# Side-chain preferences of a minibinder against a Dermacoccus DUF6318 protein

An aspartate lying beside a patch of alanine, leucine and isoleucine was the most distinctive residue of the site on the target, a DUF6318 family protein from Dermacoccus. A 75-residue minibinder was modelled with its strands across this patch. All structures were computed rather than measured, as was every judgement that a mutation strengthened, weakened or preserved binding.

Target sequence: MAPSDMSRIASGNGSTSTSKGTKSSAVSTSLSAPADRFAIPEAAKAHTHEGAKAFVKFYWQTLNALDRAPQEGVLPRFGASDCESCRLQEKAGKKLVAEGARIESKNARYSNFQVRKDSTPDSVIVTFVQEDDGSTRIEANGARKVLPPVNLAVAARADWNGAEWKLGASGADERP

Starting binder sequence: MRLYTFKSEKGAIKYAIRYGDEILGIFSSNGKSYSFDYRDKKLIIYRVINGKETKVLEKRIDSAKELFKFIENFS

In silico complex, binder last:
Amino acid sequence: MAPSDMSRIASGNGSTSTSKGTKSSAVSTSLSAPADRFAIPEAAKAHTHEGAKAFVKFYWQTLNALDRAPQEGVLPRFGASDCESCRLQEKAGKKLVAEGARIESKNARYSNFQVRKDSTPDSVIVTFVQEDDGSTRIEANGARKVLPPVNLAVAARADWNGAEWKLGASGADERP
Amino acid sequence: MRLYTFKSEKGAIKYAIRYGDEILGIFSSNGKSYSFDYRDKKLIIYRVINGKETKVLEKRIDSAKELFKFIENFS
């Protein structure tokens, strides 16, 4: 307990001799903080309709980022344990990782975020439009496949667990 | 990522997503949980127990329409 909680001393001040010292360059240069690719934005932390909308937008931006640079274990941080659509999205990402593949979307965009009237304070249904100008799947061997544009009406449910938002379910339909 | 929710005639498909050139989904049949992958006209169905997938079928299916019909009648 004596230099006890050297981490706490580091958070307050004083000497910092924890093994985390190896992260000094990543922490000290927030402009190049690649370790925090998926930090929840402050706006998405509020227990409000605006917070829920910001959280859902963050979730979809994260999906797009994971297409470009696939990584397992990220989506489960933001999904409820019983979110089946989240499980499918994570499975898709795991397949990209296992195959050494990635997807680069062109001009991905999300608009017209609204809260549906049947929402409750702890279970907010957010609707929005998801579009892109197409994408390219890039295989580990460099092979490329062009995929058509996306134009979707999305509905996502954000659930408040007492401390933060989690994605509980989602679905989409093609827009005309 | 392109997420779709499919409403099947018999309620077999619970969720499916189109992800790039793939369709991934989950369904139940006779109280058992399954998942599937569909790409390049090849369907693979897995039995899911405690989150672990074990392949139980591989079949050629020529279209998404035929895919969903096949899944609805899987037993």

In the starting complex, that aspartate, target Asp67, formed a hydrogen bond with binder Tyr19. Binder Ile17, Leu24 and Ile26 covered a target helix, and acidic binder residues paired with nearby target lysines. Each mutant was made from the best binder so far, called the incumbent, and compared with it.

1. The L24V mutant was predicted to bind less tightly than the incumbent and was set aside. On the binder's second strand, Leu24 had rested against target Ala92 and Lys95; valine kept both and added Leu88. Elsewhere, some contacts formed while others lapsed, including the salt bridge from binder Asp40 to target Lys145. The shorter, β-branched side chain may have altered how the sheet settled, since its own contacts did not explain the loss.

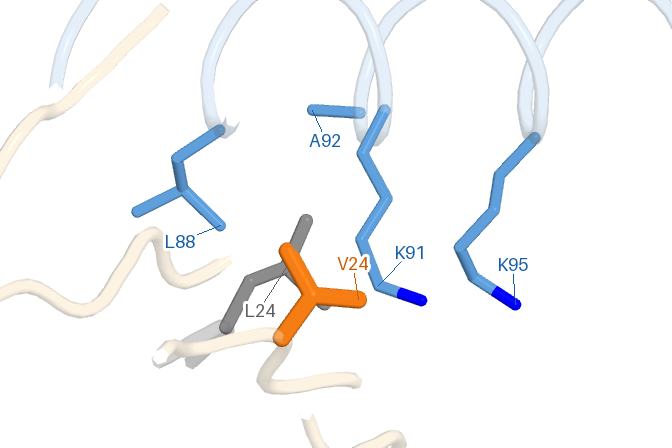
The L24V mutation, with the old side chain in gray, the new one in orange and target Leu88, Lys91, Ala92 and Lys95 in blue. Here and below, any dashes link polar atoms that lie close in one sampled model; the description keeps to bonds found in a majority of the models.

2. F36R was computed to be far looser than the incumbent and was discarded. Phe36, on the binder's third strand, had only grazed target Lys91, and the mutant could not be placed reliably on the target. Exchanging an aromatic ring for a charge may have disturbed the binder's own fold.

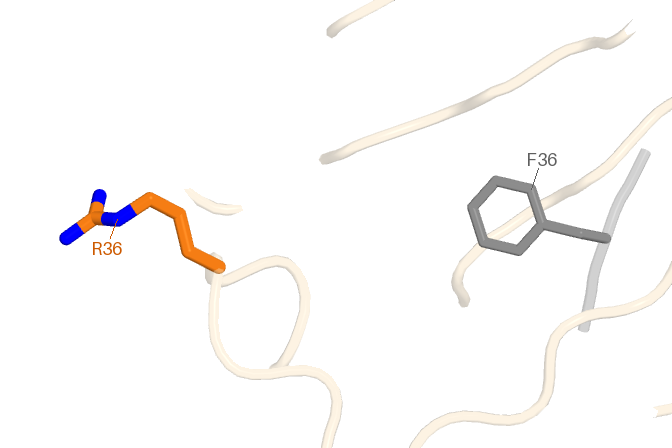
The F36R mutant laid onto the earlier design's pose, with no target residue near enough to draw.

3. Predicted affinity for the Y4N mutant stayed about the same, so the incumbent stood. Tyr4, in the binder's N-terminal loop, had hydrogen-bonded to target Glu174, whereas the shorter asparagine merely brushed Ala172 and Asp173. That bond appeared dispensable.

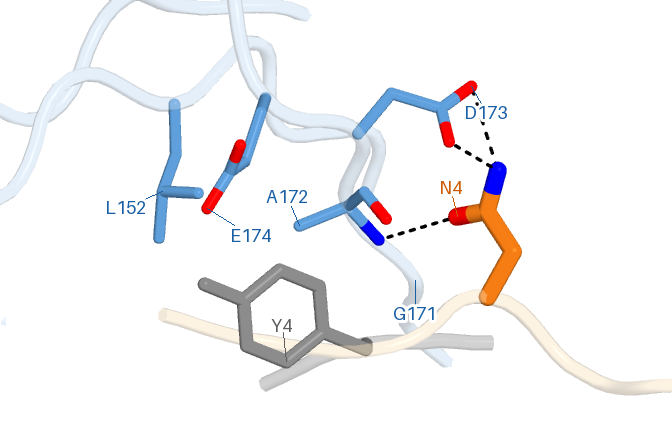
Y4N beside target Leu152, Ala172, Asp173 and Glu174.

4. Once E9K and E72K were introduced, modelled binding became neither appreciably tighter nor weaker, and the pair was not kept. Neither the binder's loop position 9 nor its helical position 72 engaged the target steadily with either charge, which probably explained the tolerance.

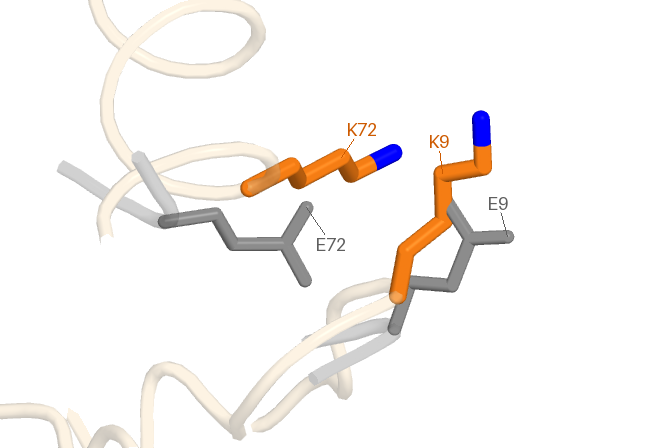
E9K and E72K, with no target residue close enough to show.

5. The complex bearing I17L was predicted to be about as tight as that of the incumbent, which remained. On the binder's first strand, Ile17 had touched target Leu88 and Gln89; leucine retained only Leu88, while binder Thr5 gained a backbone hydrogen bond to target Ala172. Either aliphatic isomer seemed to suit this surface.

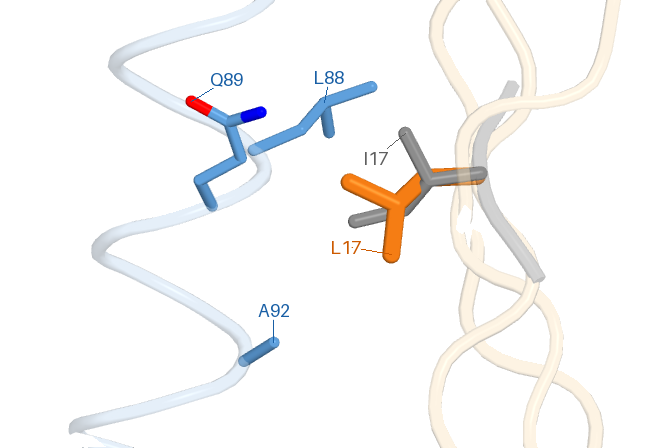
I17L with target Leu88, Gln89 and Ala92.

6. The I26L mutant was expected to bind about as tightly as the incumbent and was not adopted. Both side chains reached from the binder's second strand to target Glu84 and Leu88. Despite some rearrangement elsewhere, preserving this nonpolar cover apparently sufficed.

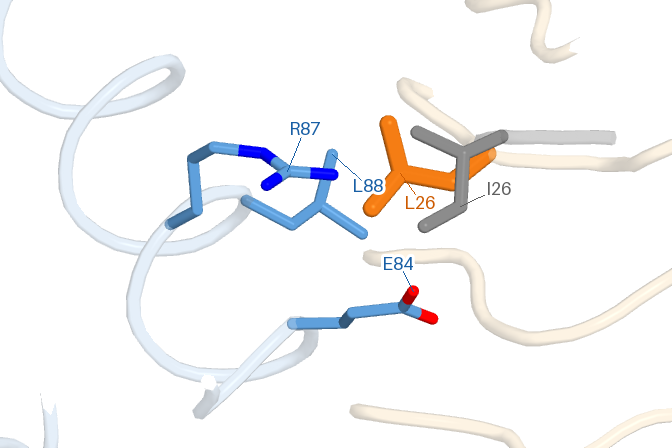
I26L with target Glu84, Arg87 and Leu88.

7. L3M was computed to be tighter and became the incumbent. In the binder's N-terminal loop, Leu3 had lain against target Ser85, Ser170 and Gly171; methionine kept Gly171 and exchanged the serines for Trp60. Binder Thr5 also gained hydrogen bonding to the backbone of target Ala172. The flexible thioether, a good partner for aromatic rings, may have seated the loop better.

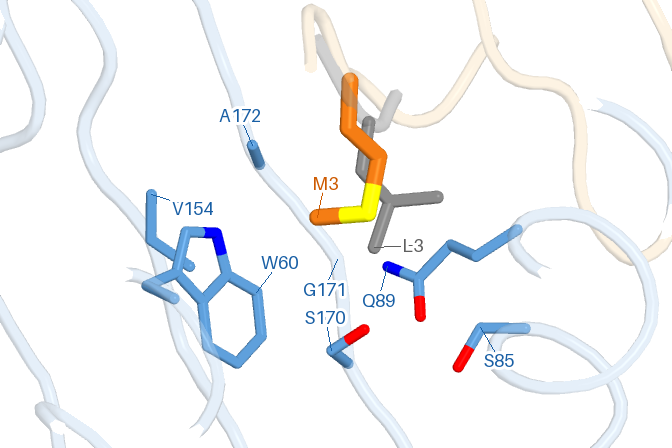
L3M among target Trp60, Ser85, Ser170, Gly171 and Ala172.

8. Predicted affinity for the mutant combining M1I and Y19F went down, and both mutations were dropped. At the binder's N-terminus, isoleucine kept Met1's backbone hydrogen bond to target Asp67 but lost Leu63 and Gln130. On the first strand, Phe19 still met target Ala92, Leu96 and Ile103 but, lacking the hydroxyl, no longer engaged Asp67. Depriving that carboxylate of a partner was a plausible cost, although the two effects could not be separated.

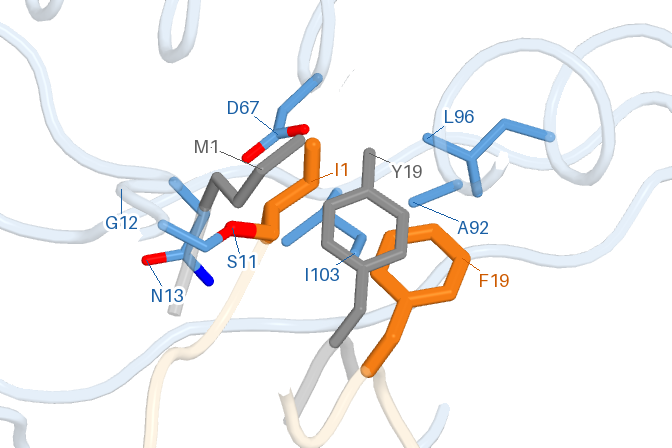
M1I and Y19F with target residues including Asp67, Ala92, Leu96 and Ile103.

9. With R2K and E22Q in place, the binder became a weaker predicted partner, and the incumbent stood. Lysine preserved the contacts of binder loop residue Arg2 with target Pro148 and Val150, but not its salt bridge to Asp132 or hydrogen bond to Ser135. On the binder's second strand, neutral Gln22 still touched target Lys95 but lost the glutamate's salt bridge. Either mutation could have been responsible.

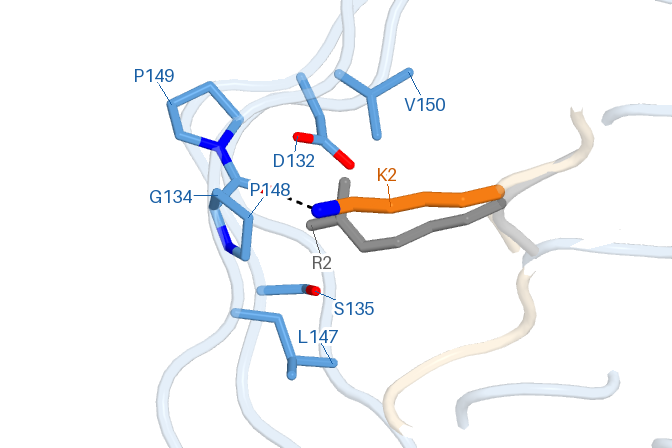
R2K near target Asp132, Ser135, Pro148 and Val150.

10. The complex bearing R2M and Y15S was modelled as tighter, and this mutant became the incumbent. Binder Met2 gave up the arginine's polar network and only skimmed target Leu152 and Ala172, while first-strand Ser15 scarcely reached target Glu84 and Ser85, where tyrosine had rested. The benefit may have been indirect: binder Ile17 gained target Gln89, binder Asp21 gained target Leu147, and binder Asp40 paired again with target Lys145, although binder Met3 left target Trp60. Neither mutation could be credited alone.

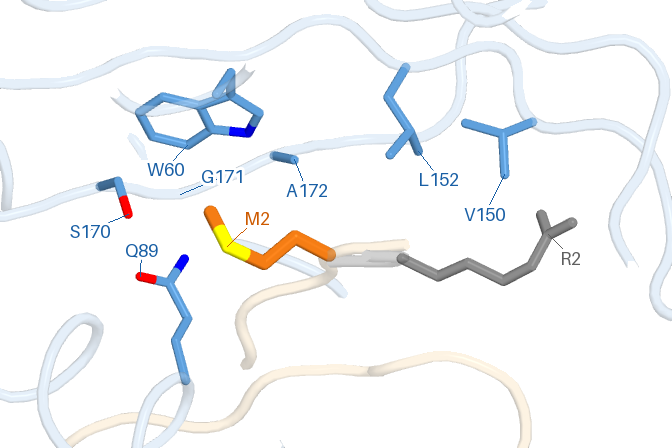
R2M with target residues including Trp60, Val150, Leu152 and Ala172.

11. The I17Q mutant was predicted to bind less tightly than the incumbent and was rejected. Binder Ile17 had covered target Leu88 and Gln89, whereas glutamine met Ser85 instead. Given the earlier tolerance of leucine, this position seemed to need a hydrophobic group against target Leu88.

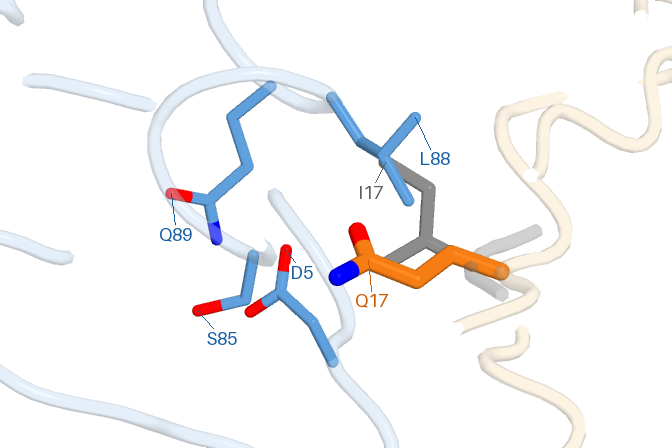
I17Q with target Asp5, Ser85, Leu88 and Gln89.

12. F6L together with K7V was computed to be looser than the incumbent and was not retained. In the binder's N-terminal loop, Phe6 had grazed target Asp5 and Arg8, and Lys7 had grazed the same arginine. Leucine made no lasting contact, valine settled against target Arg8, and the binder shifted on the target. That displacement may have been the cost, but it could not be assigned to either mutation.

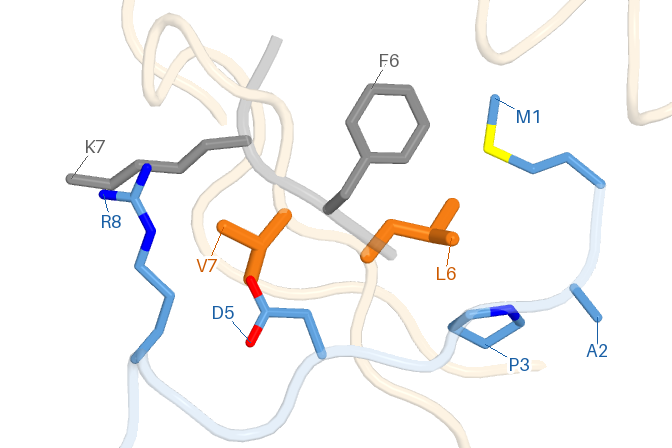
F6L and K7V near target Pro3, Asp5 and Arg8.

13. Predicted affinity for the I49V mutant was essentially unchanged, leaving the incumbent in place. Neither residue at this position on the binder's fourth strand contacted the target consistently, and the fold apparently tolerated the smaller side chain.

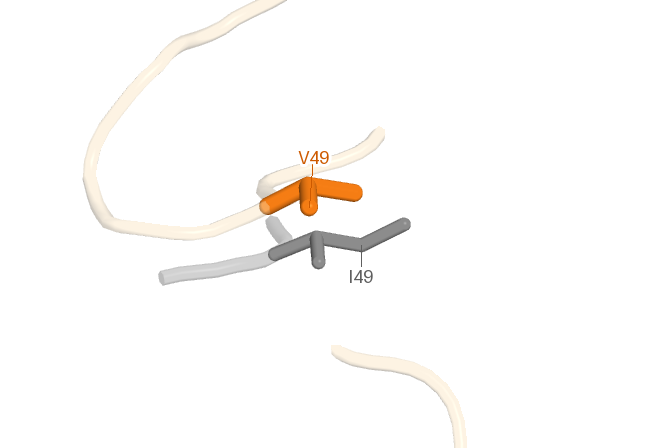
I49V, with no target residue within drawing distance.

14. Once E22F was introduced, modelled binding became weaker, and the mutation was dropped. Binder Glu22 had both touched target Lys95 and paired with its charge; phenylalanine lay against Lys95 and Leu96 but could form no salt bridge. The added nonpolar contact apparently did not repay that loss, in keeping with the mutant containing E22Q.

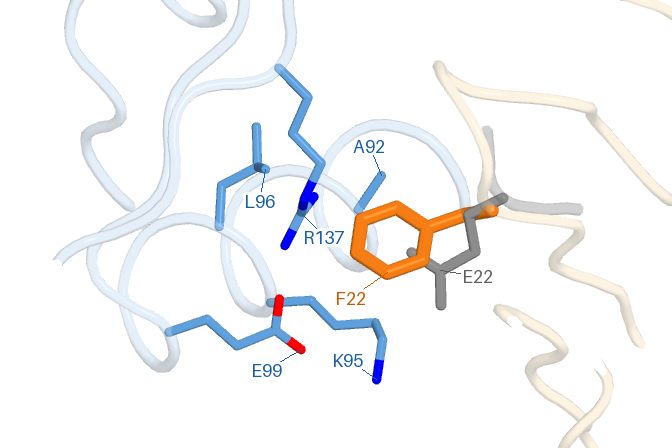
E22F with target Lys95, Leu96, Glu99 and Arg137.

15. The complex bearing F6R was predicted to be far looser than that of the incumbent, which was retained. Arginine found no stable partner, but binder Phe6 had been only marginally in contact with target Asp5 and Arg8, so the contacts did not explain so large a loss. Both mutants lacking this ring fared worse, suggesting that it supported the binder's own structure.

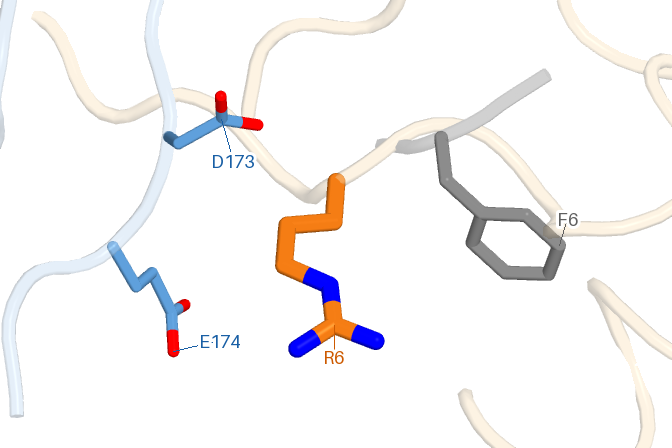
F6R near target Asp173 and Glu174, with the old binder laid onto the new pose.

16. The Y19K mutant was expected to bind more tightly and became the incumbent. Binder Lys19 preserved the tyrosine's contacts with target Asp67, Ala92 and Ile103, replaced the hydrogen bond to Asp67 with a salt bridge, and gained a hydrogen bond to Gln89. Its methylene chain probably stood in for the ring while its ammonium group complemented the aspartate.

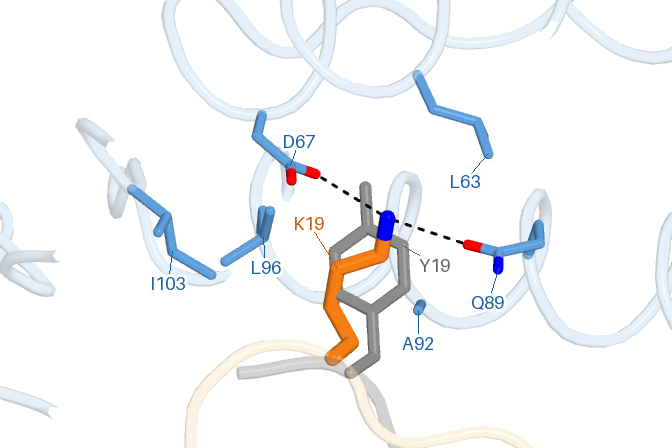
Y19K among target Asp67, Gln89, Ala92 and Ile103.

17. K14R was computed to be far looser than the incumbent and was discarded. On the binder's first strand, Lys14 had leaned against target Glu84, and arginine added a salt bridge there. However, the binder moved, its Lys19 losing close packing with target Asp67 and the hydrogen bond to Gln89, and its Asp21 leaving target Leu147. Accommodating the bulkier guanidinium group may have cost more than the ion pair returned.

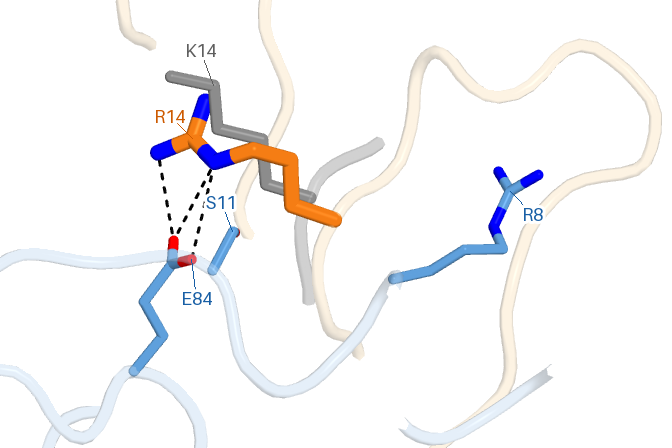
K14R with target Arg8, Ser11 and Glu84.

The best design overall was mutant 16, which carried R2M, L3M, Y15S and Y19K and was predicted to bind far better than the starting binder.

Final binder sequence: MMMYTFKSEKGAIKSAIRKGDEILGIFSSNGKSYSFDYRDKKLIIYRVINGKETKVLEKRIDSAKELFKFIENFS

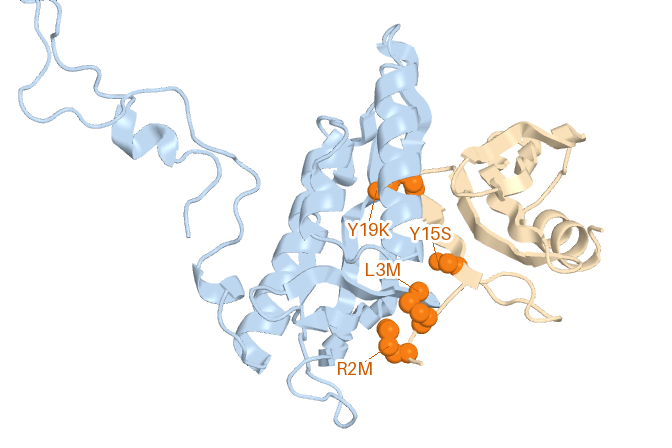
The whole final complex, with the target in pale blue, the binder in pale orange and the side chains that differ from the start as orange spheres.

Against this target, the predictions favored a sheet with a nonpolar center and a charged rim. Binder position 19 did best with lysine, which crossed target Ala92 and Ile103 and offered a positive tip to Asp67 and Gln89. Binder positions 17 and 26 accepted isoleucine or leucine over target Leu88, while position 24 preferred leucine to valine. At the rim, binder Glu22, Asp37 and Glu53 faced the target's Lys91 and Lys95, binder Asp21 and Asp40 paired with target Lys145, and binder Arg39 paired with target Glu139; of these, only Glu22 was tested. Methionine was favored at binder position 3, and Met2 and Ser15 were supported only as a pair.

The predictions disfavored glutamine at binder position 17, removal of the charge at 22 and arginine at 14. They also argued for keeping binder Phe6 and Phe36, which scarcely met the target but whose replacement by arginine brought large losses in computed binding.